# Designing an antibody Fv against a HicB family antitoxin

A tyrosine, able both to bury an aromatic ring and to form hydrogen bonds, lies on a strand of our target, amid hydrophobic residues and charged loops. The target is a HicB family antitoxin from Lactobacillaceae, and the binder is an antibody Fv.

Target sequence: MVEKKSGNIALRIDPELHEKITRLAAADQRSVNSYITKVLEKNVENSSFEDRQFVGTTVPGRKINDKNGLVDVSGIYYRYLIEDNQKVDKTANYVILEASGNVLTLRKIEETN

Starting Fv: VH: EVKLVESGGGLVKLGGSLKLSCAASGFTFSEYSMSWVRQTPEKRLELVAAISGDGSNSYYPDTVKGLFTISRDNAKNTLYLQMSRLKSEDTALYYCTRMKGPDDDDDSKDYWGQGTSVTVSS VL: DIVLTQSTSSLSASLGDRVTITCRASQDVEGLLSWYQQRPDGTVKLLIYYAKKLASGVPSRFSGSGSGTDYSLTITNLEQEDIATYFCQQRYVGKIPTFGGGTKLEIK

Predicted structure:
Amino acid sequence: MVEKKSGNIALRIDPELHEKITRLAAADQRSVNSYITKVLEKNVENSSFEDRQFVGTTVPGRKINDKNGLVDVSGIYYRYLIEDNQKVDKTANYVILEASGNVLTLRKIEETN
Amino acid sequence: EVKLVESGGGLVKLGGSLKLSCAASGFTFSEYSMSWVRQTPEKRLELVAAISGDGSNSYYPDTVKGLFTISRDNAKNTLYLQMSRLKSEDTALYYCTRMKGPDDDDDSKDYWGQGTSVTVSS
Amino acid sequence: DIVLTQSTSSLSASLGDRVTITCRASQDVEGLLSWYQQRPDGTVKLLIYYAKKLASGVPSRFSGSGSGTDYSLTITNLEQEDIATYFCQQRYVGKIPTFGGGTKLEIK
Repeated sequence: MVEKKSGNIALRIDPELHEKITRLAAADQRSVNSYITKVLEKNVENSSFEDRQFVGTTVPGRKINDKNGLVDVSGIYYRYLIEDNQKVDKTANYVILEASGNVLTLRKIEETN
Repeated sequence: EVKLVESGGGLVKLGGSLKLSCAASGFTFSEYSMSWVRQTPEKRLELVAAISGDGSNSYYPDTVKGLFTISRDNAKNTLYLQMSRLKSEDTALYYCTRMKGPDDDDDSKDYWGQGTSVTVSS
Repeated sequence: DIVLTQSTSSLSASLGDRVTITCRASQDVEGLLSWYQQRPDGTVKLLIYYAKKLASGVPSRFSGSGSGTDYSLTITNLEQEDIATYFCQQRYVGKIPTFGGGTKLEIK
């Protein structure tokens, strides 16, 4: 039932996603191709119930360390990106918008009436 | 004066169930992640469950996933560990812990209770 | 899971000595490594976090070093109260924390 696949794959992605991947790859000292491969390998092997549970939950700003780039979720450390590179407000709450490997993208929750 | 006091340990038969409790005081309980760490008779330390301050996220190692459930009641300042289908390798001293967060804050420390003993017998 | 190996399970030393306890990780943990002291009465105390940072209230005769997969804890001017078992712990990003097997320190 299994056909042998080539190692070549063509992707069409949003230019904004391409830019984000390029930045993340550079931060990890990798080519874009190497970074994409790493992300795919991790998600194929590491697709777990807990990983999907992150998105949509909140993290208090006091759990974000803006000196070393770590955030604590349930006692587990992650790296993070703040949407639009905003500074961490330790008094605010953040929603987890997405998780890409060990990096969480966070958005500050503004208080509503 | 953070204080963590575990209870609910004891002798239980193979395949049985047990629920551990940890009474917390001296801090705003709902603001902190909590965890259970066990020490086996061979003296190895293993994290077996962790839960976020509001209870929305929890973590388990594969060895106990689907068998142990961590929960908390923030109104009662109490952490729980529900254990089911217990095996001999679950025999251990179970610690309630508040692990240090990522900050370098002087008041941010690890806190461990004295532990509650669980013995699983055949 | 990330496996931490403390190759020395037991160590004897004299008061005033310098001792070094090692910990090797099965993968790079990028300095997210802590050291814990467990006294004979079972009380557990964090000594070192982020490989090298001294936890609050810990005497400066304790220090940590290392990077990548290889880490160590050094105790200088050994005192009677240092009789304990020492565990390394990793808190690498995205991984459930794990502990080394421990190194028991005894005074000759």

All structures and binding outcomes here are computed predictions, not measurements. Numbering is sequential along each chain. Each design is built from the best so far, the incumbent, and compared with it.

## 1. Heavy-chain Ser56Asn

Heavy-chain Ser56Asn ranks higher than the starting Fv and becomes the incumbent. In CDR-H2, serine only grazes target Thr57, whereas the longer asparagine rests against it, as does heavy-chain Asp54 now. Closer packing may explain the gain, which comes despite a lost salt bridge between heavy-chain Asp103 and target Lys90.

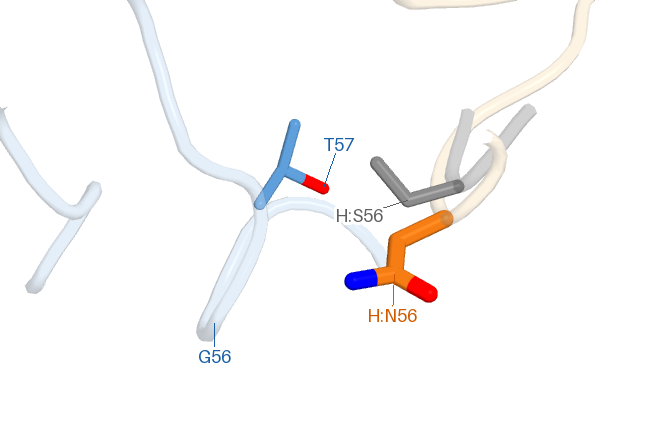
Heavy-chain Ser56Asn beside target Gly56 and Thr57, with the old side chain gray, the new one orange and the target blue. In every panel, a dashed line is a polar contact in that particular model; the text follows the consensus of the predictions, so the two can differ.

## 2. Light-chain Val93Pro

Light-chain Val93Pro is superior by the score and is carried forward. This CDR-L3 position already contacts target Tyr78, Arg79 and Asn102. Proline keeps these contacts, reaches target Leu70 and makes a backbone hydrogen bond to Asn102. Its ring restricts the backbone, plausibly holding the loop in a suitable shape.

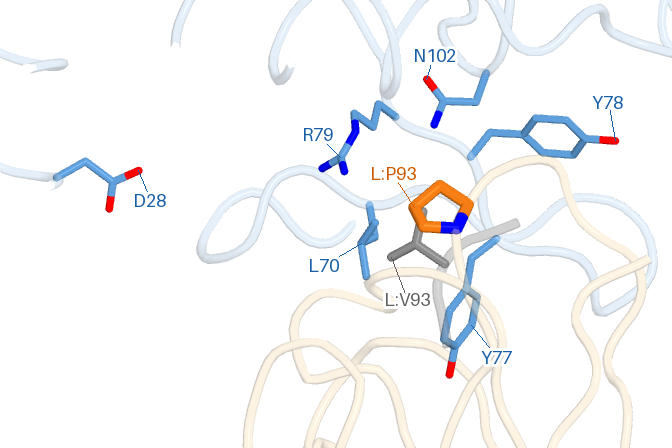
Light-chain Val93Pro with target Leu70, Tyr77, Tyr78, Arg79 and Asn102.

## 3. Heavy-chain Glu31Asp + Ser33Thr + light-chain Ile96Thr

Heavy-chain Glu31Asp + Ser33Thr + light-chain Ile96Thr ranks higher, so all three substitutions enter the incumbent. In CDR-H1, Asp31 retains the backbone hydrogen bonds to target Arg62 and Lys63 and adds a salt bridge to Arg62. Thr33 stays against target Ser74 but hydrogen-bonds to target Asp72 instead of the Gly75 backbone. Light-chain position 96 gives up a faint contact with target Ile76. The credit cannot be divided among them.

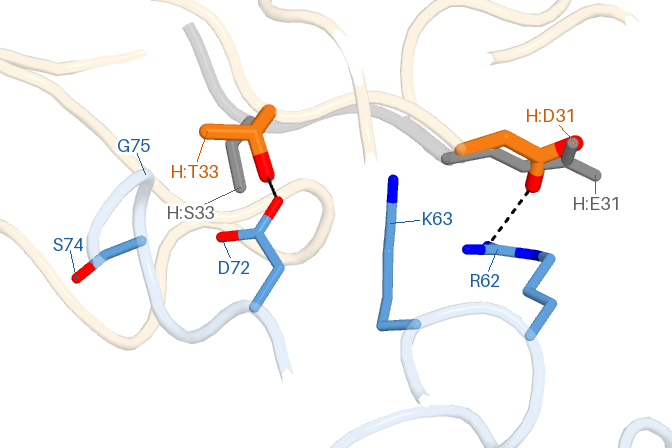
Heavy-chain Glu31Asp + Ser33Thr with target Arg62, Lys63, Asp72, Ser74 and Gly75.

## 4. Heavy-chain Ser30Trp + Ser52Tyr + Pro102Lys

Heavy-chain Ser30Trp + Ser52Tyr + Pro102Lys ranks far lower. Trp30 finds no lasting partner, while Tyr52 extends from target Ser74 to Pro60 and Val73. At the tip of CDR-H3, Pro102 nestles among target Lys63, Asn65, Asp72 and Tyr77. Lysine keeps only Asn65 of these, touches target Arg62 and brings positive charge near target Lys90. Lost packing and repulsion are plausible causes, though no substitution is isolated.

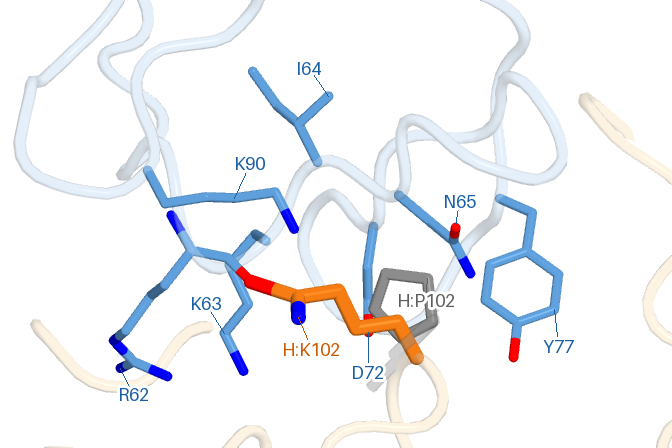
Heavy-chain Pro102Lys among target Arg62, Lys63, Asn65, Asp72, Tyr77 and Lys90.

## 5. Heavy-chain Asp103Leu

By the score, heavy-chain Asp103Leu is greatly inferior. In the incumbent, this CDR-H3 aspartate again forms a salt bridge with target Lys90; leucine merely leans on target Asn65. In this setting, a hydrophobic contact with a polar residue seems a poor exchange for a charge pair.

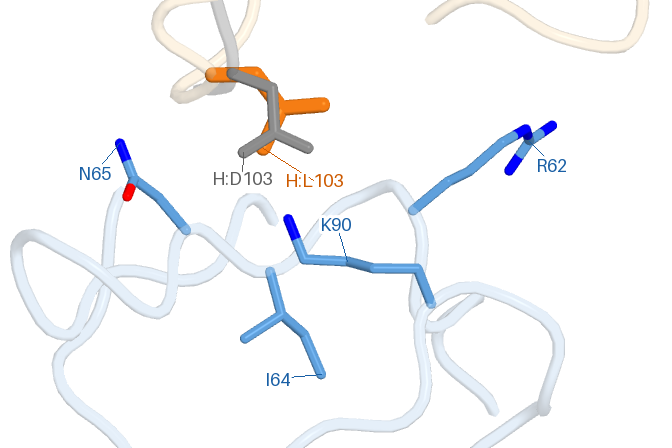
Heavy-chain Asp103Leu near target Asn65 and Lys90.

## 6. Heavy-chain Asn57Ile

Heavy-chain Asn57Ile ranks about level, and the incumbent stays. The CDR-H2 asparagine lies against target Phe54, Thr57 and Val73 and hydrogen-bonds to Thr57. Isoleucine cannot make that bond but spreads onto target Gln53 and Ser74. On this partly hydrophobic patch, the gain and loss may cancel.

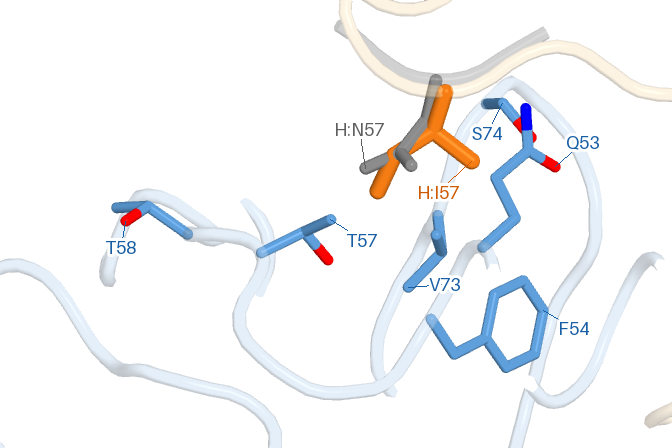
Heavy-chain Asn57Ile with target Gln53, Phe54, Thr57, Val73 and Ser74.

## 7. Light-chain Pro97Glu

Light-chain Pro97Glu drops far down the ranking. The CDR-L3 proline sits against target Ile76, while glutamate only brushes Ile76 and Gly75. The likely costs are a snug nonpolar contact and proline's restraint on the loop.

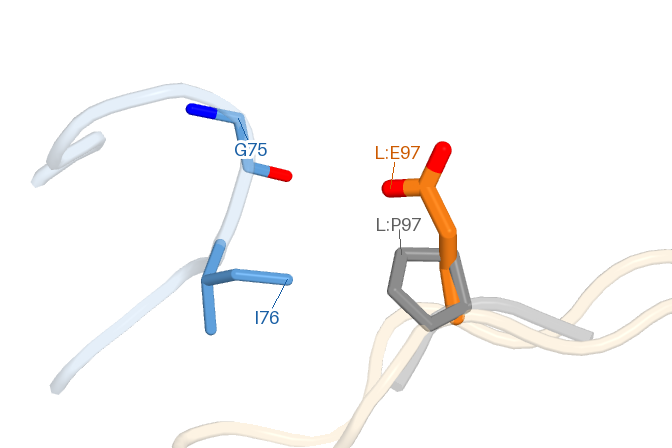
Light-chain Pro97Glu beside target Gly75 and Ile76.

## 8. Heavy-chain Lys109Glu

Heavy-chain Lys109Glu leaves the rank essentially unchanged and is not kept. Neither side chain at this CDR-H3 position steadily contacts the target, which may be why charge reversal is tolerated. Elsewhere, target Asp72 loses its hydrogen bond to heavy-chain Thr33 and gains a salt bridge to light-chain Arg91.

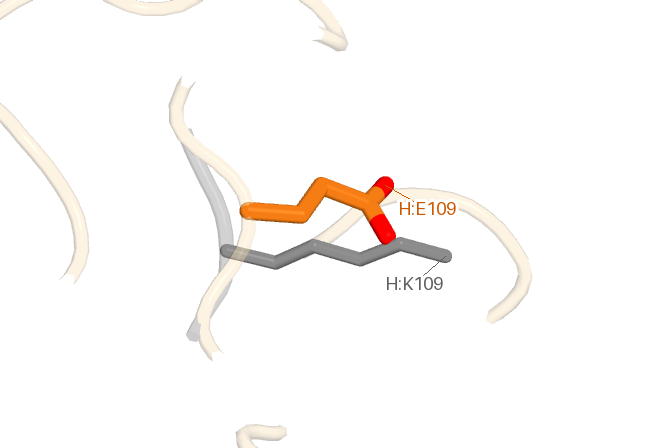
Heavy-chain Lys109Glu, with the old binder laid onto the new pose and no target residue close enough to draw.

## 9. Heavy-chain Asp31Tyr

Heavy-chain Asp31Tyr is comparable by the score and does not displace the incumbent. Tyrosine gives up the salt bridge to target Arg62 but preserves the packing against it and the backbone hydrogen bonds to Arg62 and Lys63. This suggests that negative charge is optional here, and cautions against crediting that bridge for design 3.

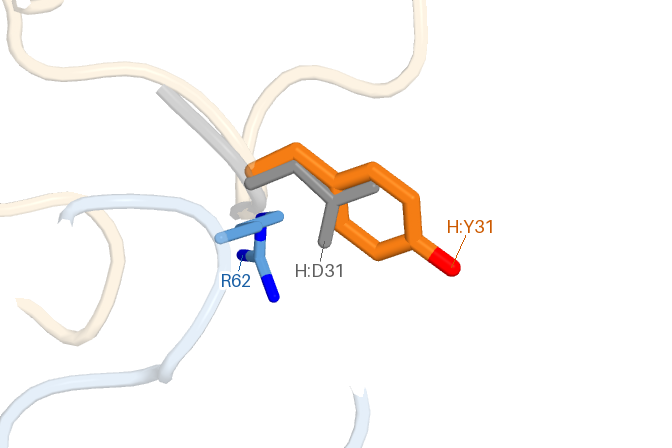
Heavy-chain Asp31Tyr beside target Arg62.

## 10. Light-chain Gly94Trp

Light-chain Gly94Trp ranks lower. The backbone hydrogen bond from this CDR-L3 position to target Tyr77 survives, and the indole adds contacts with target Tyr78 and Asn102. However, light-chain Pro93 loses its Tyr78 contact and its bond to Asn102. The large ring appears to compete with its own neighbor.

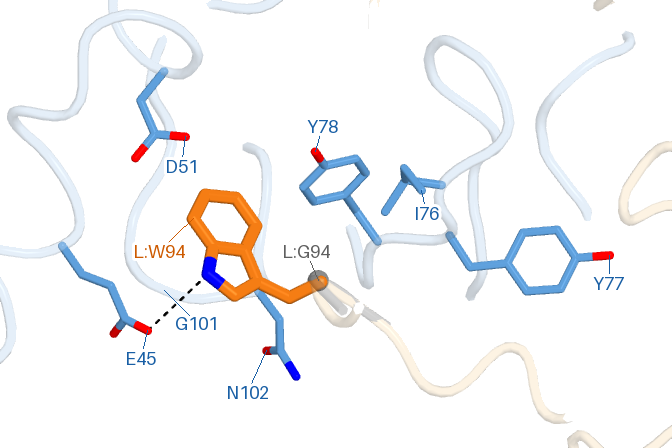
Light-chain Gly94Trp with target Ile76, Tyr77, Tyr78 and Asn102.

## 11. Light-chain Leu32Glu

Light-chain Leu32Glu is far inferior by the score. The CDR-L1 leucine rests against target Leu70, a hydrophobic pairing where burying a carboxylate would probably be costly. The variant cannot be placed reliably on the target, so its contacts are unknown.

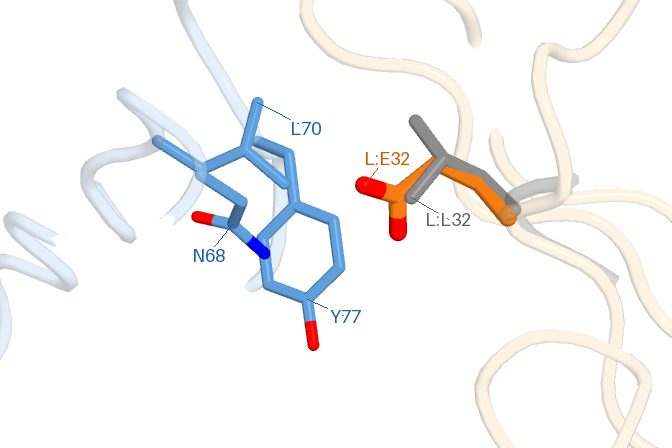
Light-chain Leu32Glu laid onto the earlier design's pose, near target Asn68, Leu70 and Tyr77.

## 12. Heavy-chain Asn57Ile + Lys109Glu + light-chain Ala55Glu

Heavy-chain Asn57Ile + Lys109Glu + light-chain Ala55Glu roughly ties with the incumbent, which stays. Ile57 again trades the hydrogen bond to target Thr57 for wider packing. Neither glutamate engages the target, nor did the residues they replace. Heavy-chain Pro102 loses contact with target Asn65 and Tyr77 at no evident net cost.

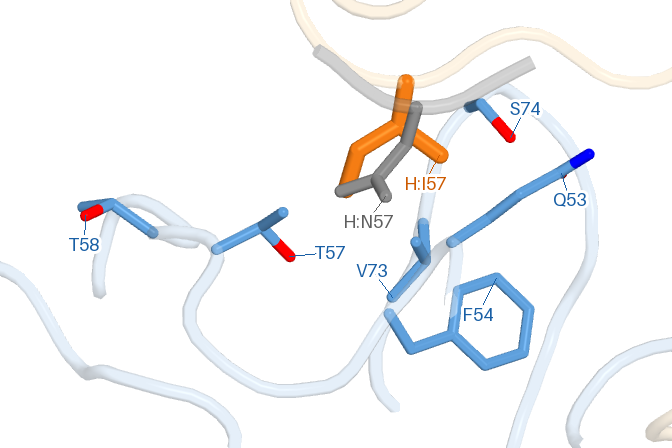
Heavy-chain Asn57Ile against target Phe54, Thr57, Val73 and Ser74.

## 13. Heavy-chain Asn57Ile + Asp103Leu + Asp110Glu

Heavy-chain Asn57Ile + Asp103Leu + Asp110Glu ranks about the same and is not carried forward. Ile57 behaves as before, and position 110 remains out of contact. Leu103 again forfeits the salt bridge to target Lys90, yet without the large penalty of design 5. New interactions may compensate: light-chain Arg91 pairs with target Asp72, and light-chain Tyr92 hydrogen-bonds to target Arg79. Other contacts are lost, though, so the explanation is uncertain.

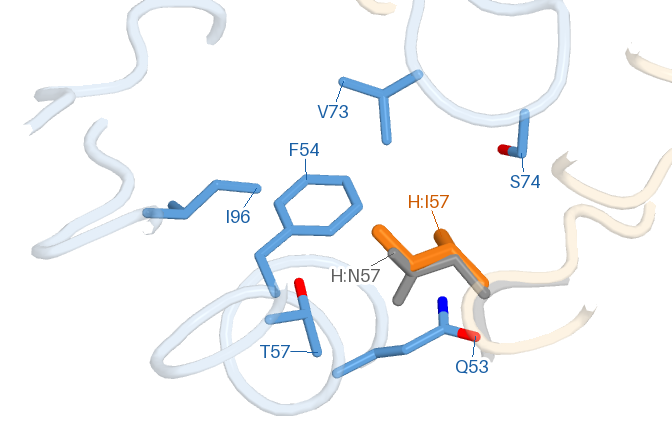
Heavy-chain Asn57Ile near target Gln53, Phe54, Thr57, Val73 and Ser74, with the old binder laid onto the new pose.

## 14. Heavy-chain Ile51Phe + Tyr59Asp + light-chain Pro97Ile

Heavy-chain Ile51Phe + Tyr59Asp + light-chain Pro97Ile ranks much lower. Position 51 still only skims target Ser74. The other substitutions flank target Ile76: Asp59 keeps contact but puts a charge where an aromatic ring was, and Ile97 loosens proline's fit. Together with design 7, this hints that position 97 needs proline's shape, although any of the substitutions could contribute.

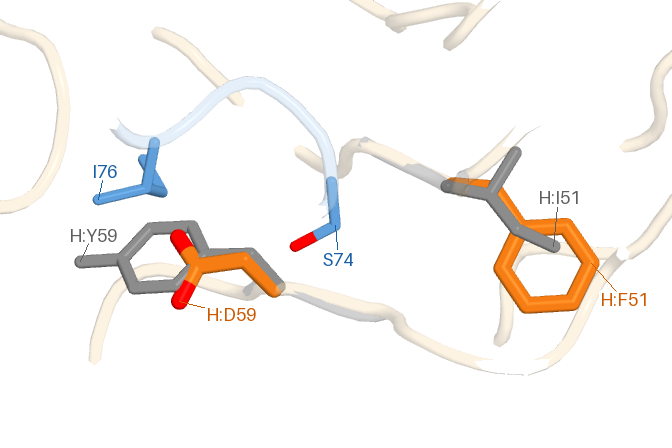
Heavy-chain Tyr59Asp + Ile51Phe with target Ser74 and Ile76.

## 15. Light-chain Glu30Gly

Light-chain Glu30Gly is inferior by the score. The CDR-L1 glutamate forms a salt bridge with target Arg79, and glycine offers nothing in its place. Some heavy-chain contacts also disappear, so the missing charge pair may help position the whole Fv.

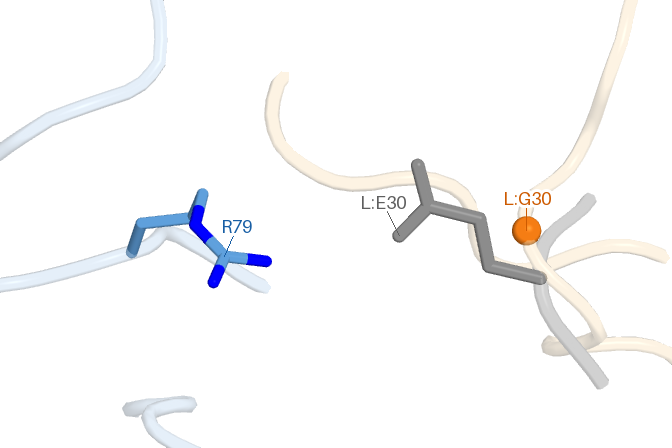
Light-chain Glu30Gly beside target Arg79.

## 16. Heavy-chain Pro102Gly + light-chain Glu30Val + Pro93Lys

Heavy-chain Pro102Gly + light-chain Glu30Val + Pro93Lys falls far below the incumbent in rank. No dependable pose emerges, so we can reason only from the old contacts. Both prolines were well packed, and Glu30 paired with target Arg79, near which Lys93 could now place a like charge. Their separate effects are unknown.

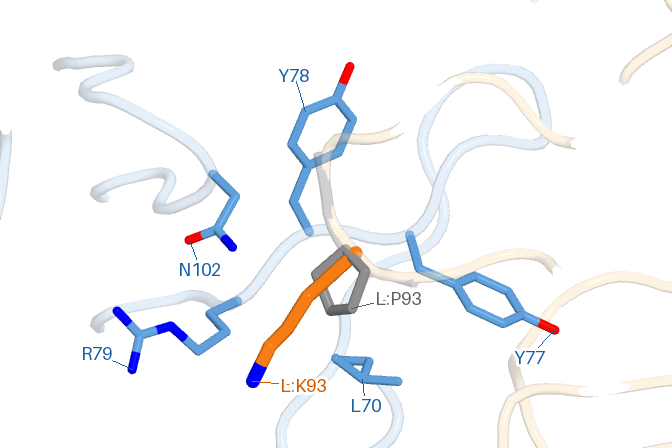
Light-chain Pro93Lys with target Leu70, Tyr77, Tyr78, Arg79 and Asn102.

## 17. Heavy-chain Asp54Phe

With heavy-chain Asp54Phe, the design ranks far lower. The CDR-H2 aspartate only grazes target Thr58, and phenylalanine makes no lasting contact, which explains little. Heavy-chain Asp31 loses its packing and backbone bonds at target Arg62 and Lys63, suggesting an indirect shift in the pose.

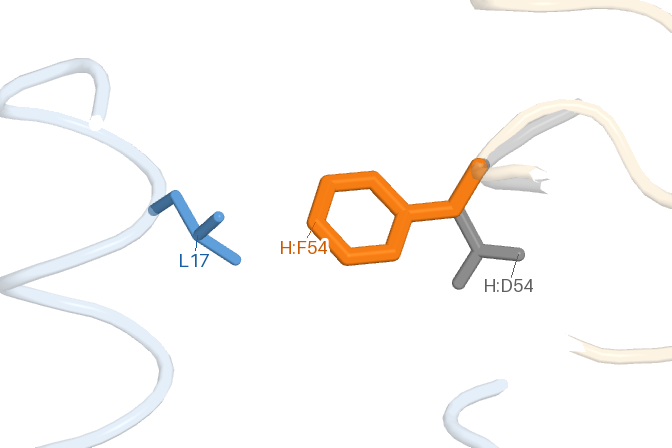
Heavy-chain Asp54Phe near target Leu17, with the old binder laid onto the new pose.

## What this target wants from a binder

Design 3 is the best overall, carrying heavy-chain Glu31Asp + Ser33Thr + Ser56Asn and light-chain Val93Pro + Ile96Thr. It ranks far higher than the starting Fv, and its predicted interface is moderately confident.

Final Fv: VH: EVKLVESGGGLVKLGGSLKLSCAASGFTFSDYTMSWVRQTPEKRLELVAAISGDGNNSYYPDTVKGLFTISRDNAKNTLYLQMSRLKSEDTALYYCTRMKGPDDDDDSKDYWGQGTSVTVSS VL: DIVLTQSTSSLSASLGDRVTITCRASQDVEGLLSWYQQRPDGTVKLLIYYAKKLASGVPSRFSGSGSGTDYSLTITNLEQEDIATYFCQQRYPGKTPTFGGGTKLEIK

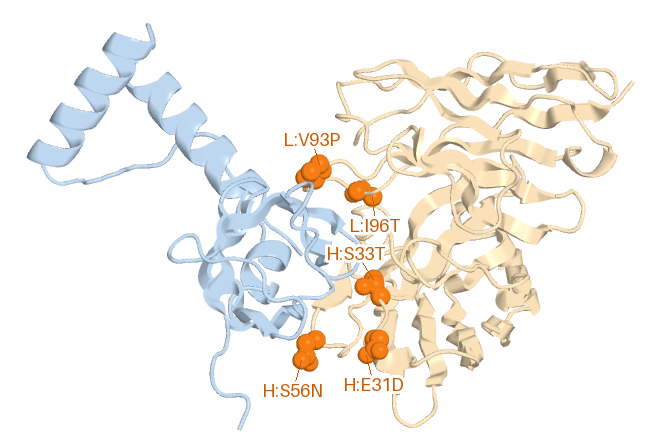
The final complex, with the target pale blue, the binder pale orange and side chains that differ from the start as orange spheres.

The predictions favor a close fit around target Tyr77, which meets light-chain Arg91, the backbones of light-chain Gly94 and heavy-chain Gly101, and heavy-chain Pro102. They favor proline at light-chain 93 and 97, and probably at heavy-chain 102, with light-chain 94 kept small. Target Leu70 and Ile76 appear to want nonpolar cover, supplied by light-chain Leu32 and Pro97 and heavy-chain Tyr59.

Acidic side chains are favored at light-chain 30, facing target Arg79, and at heavy-chain 103, facing target Lys90, although the latter depends on context. In the heavy chain, asparagine is preferred to serine at 56, while 31 accepts aspartate or tyrosine and 57 accepts asparagine or isoleucine.

The predictions argue against charges on the hydrophobic patches, against bulky rings at light-chain 94 or heavy-chain 54, and, less certainly, against lysines near the target's basic residues.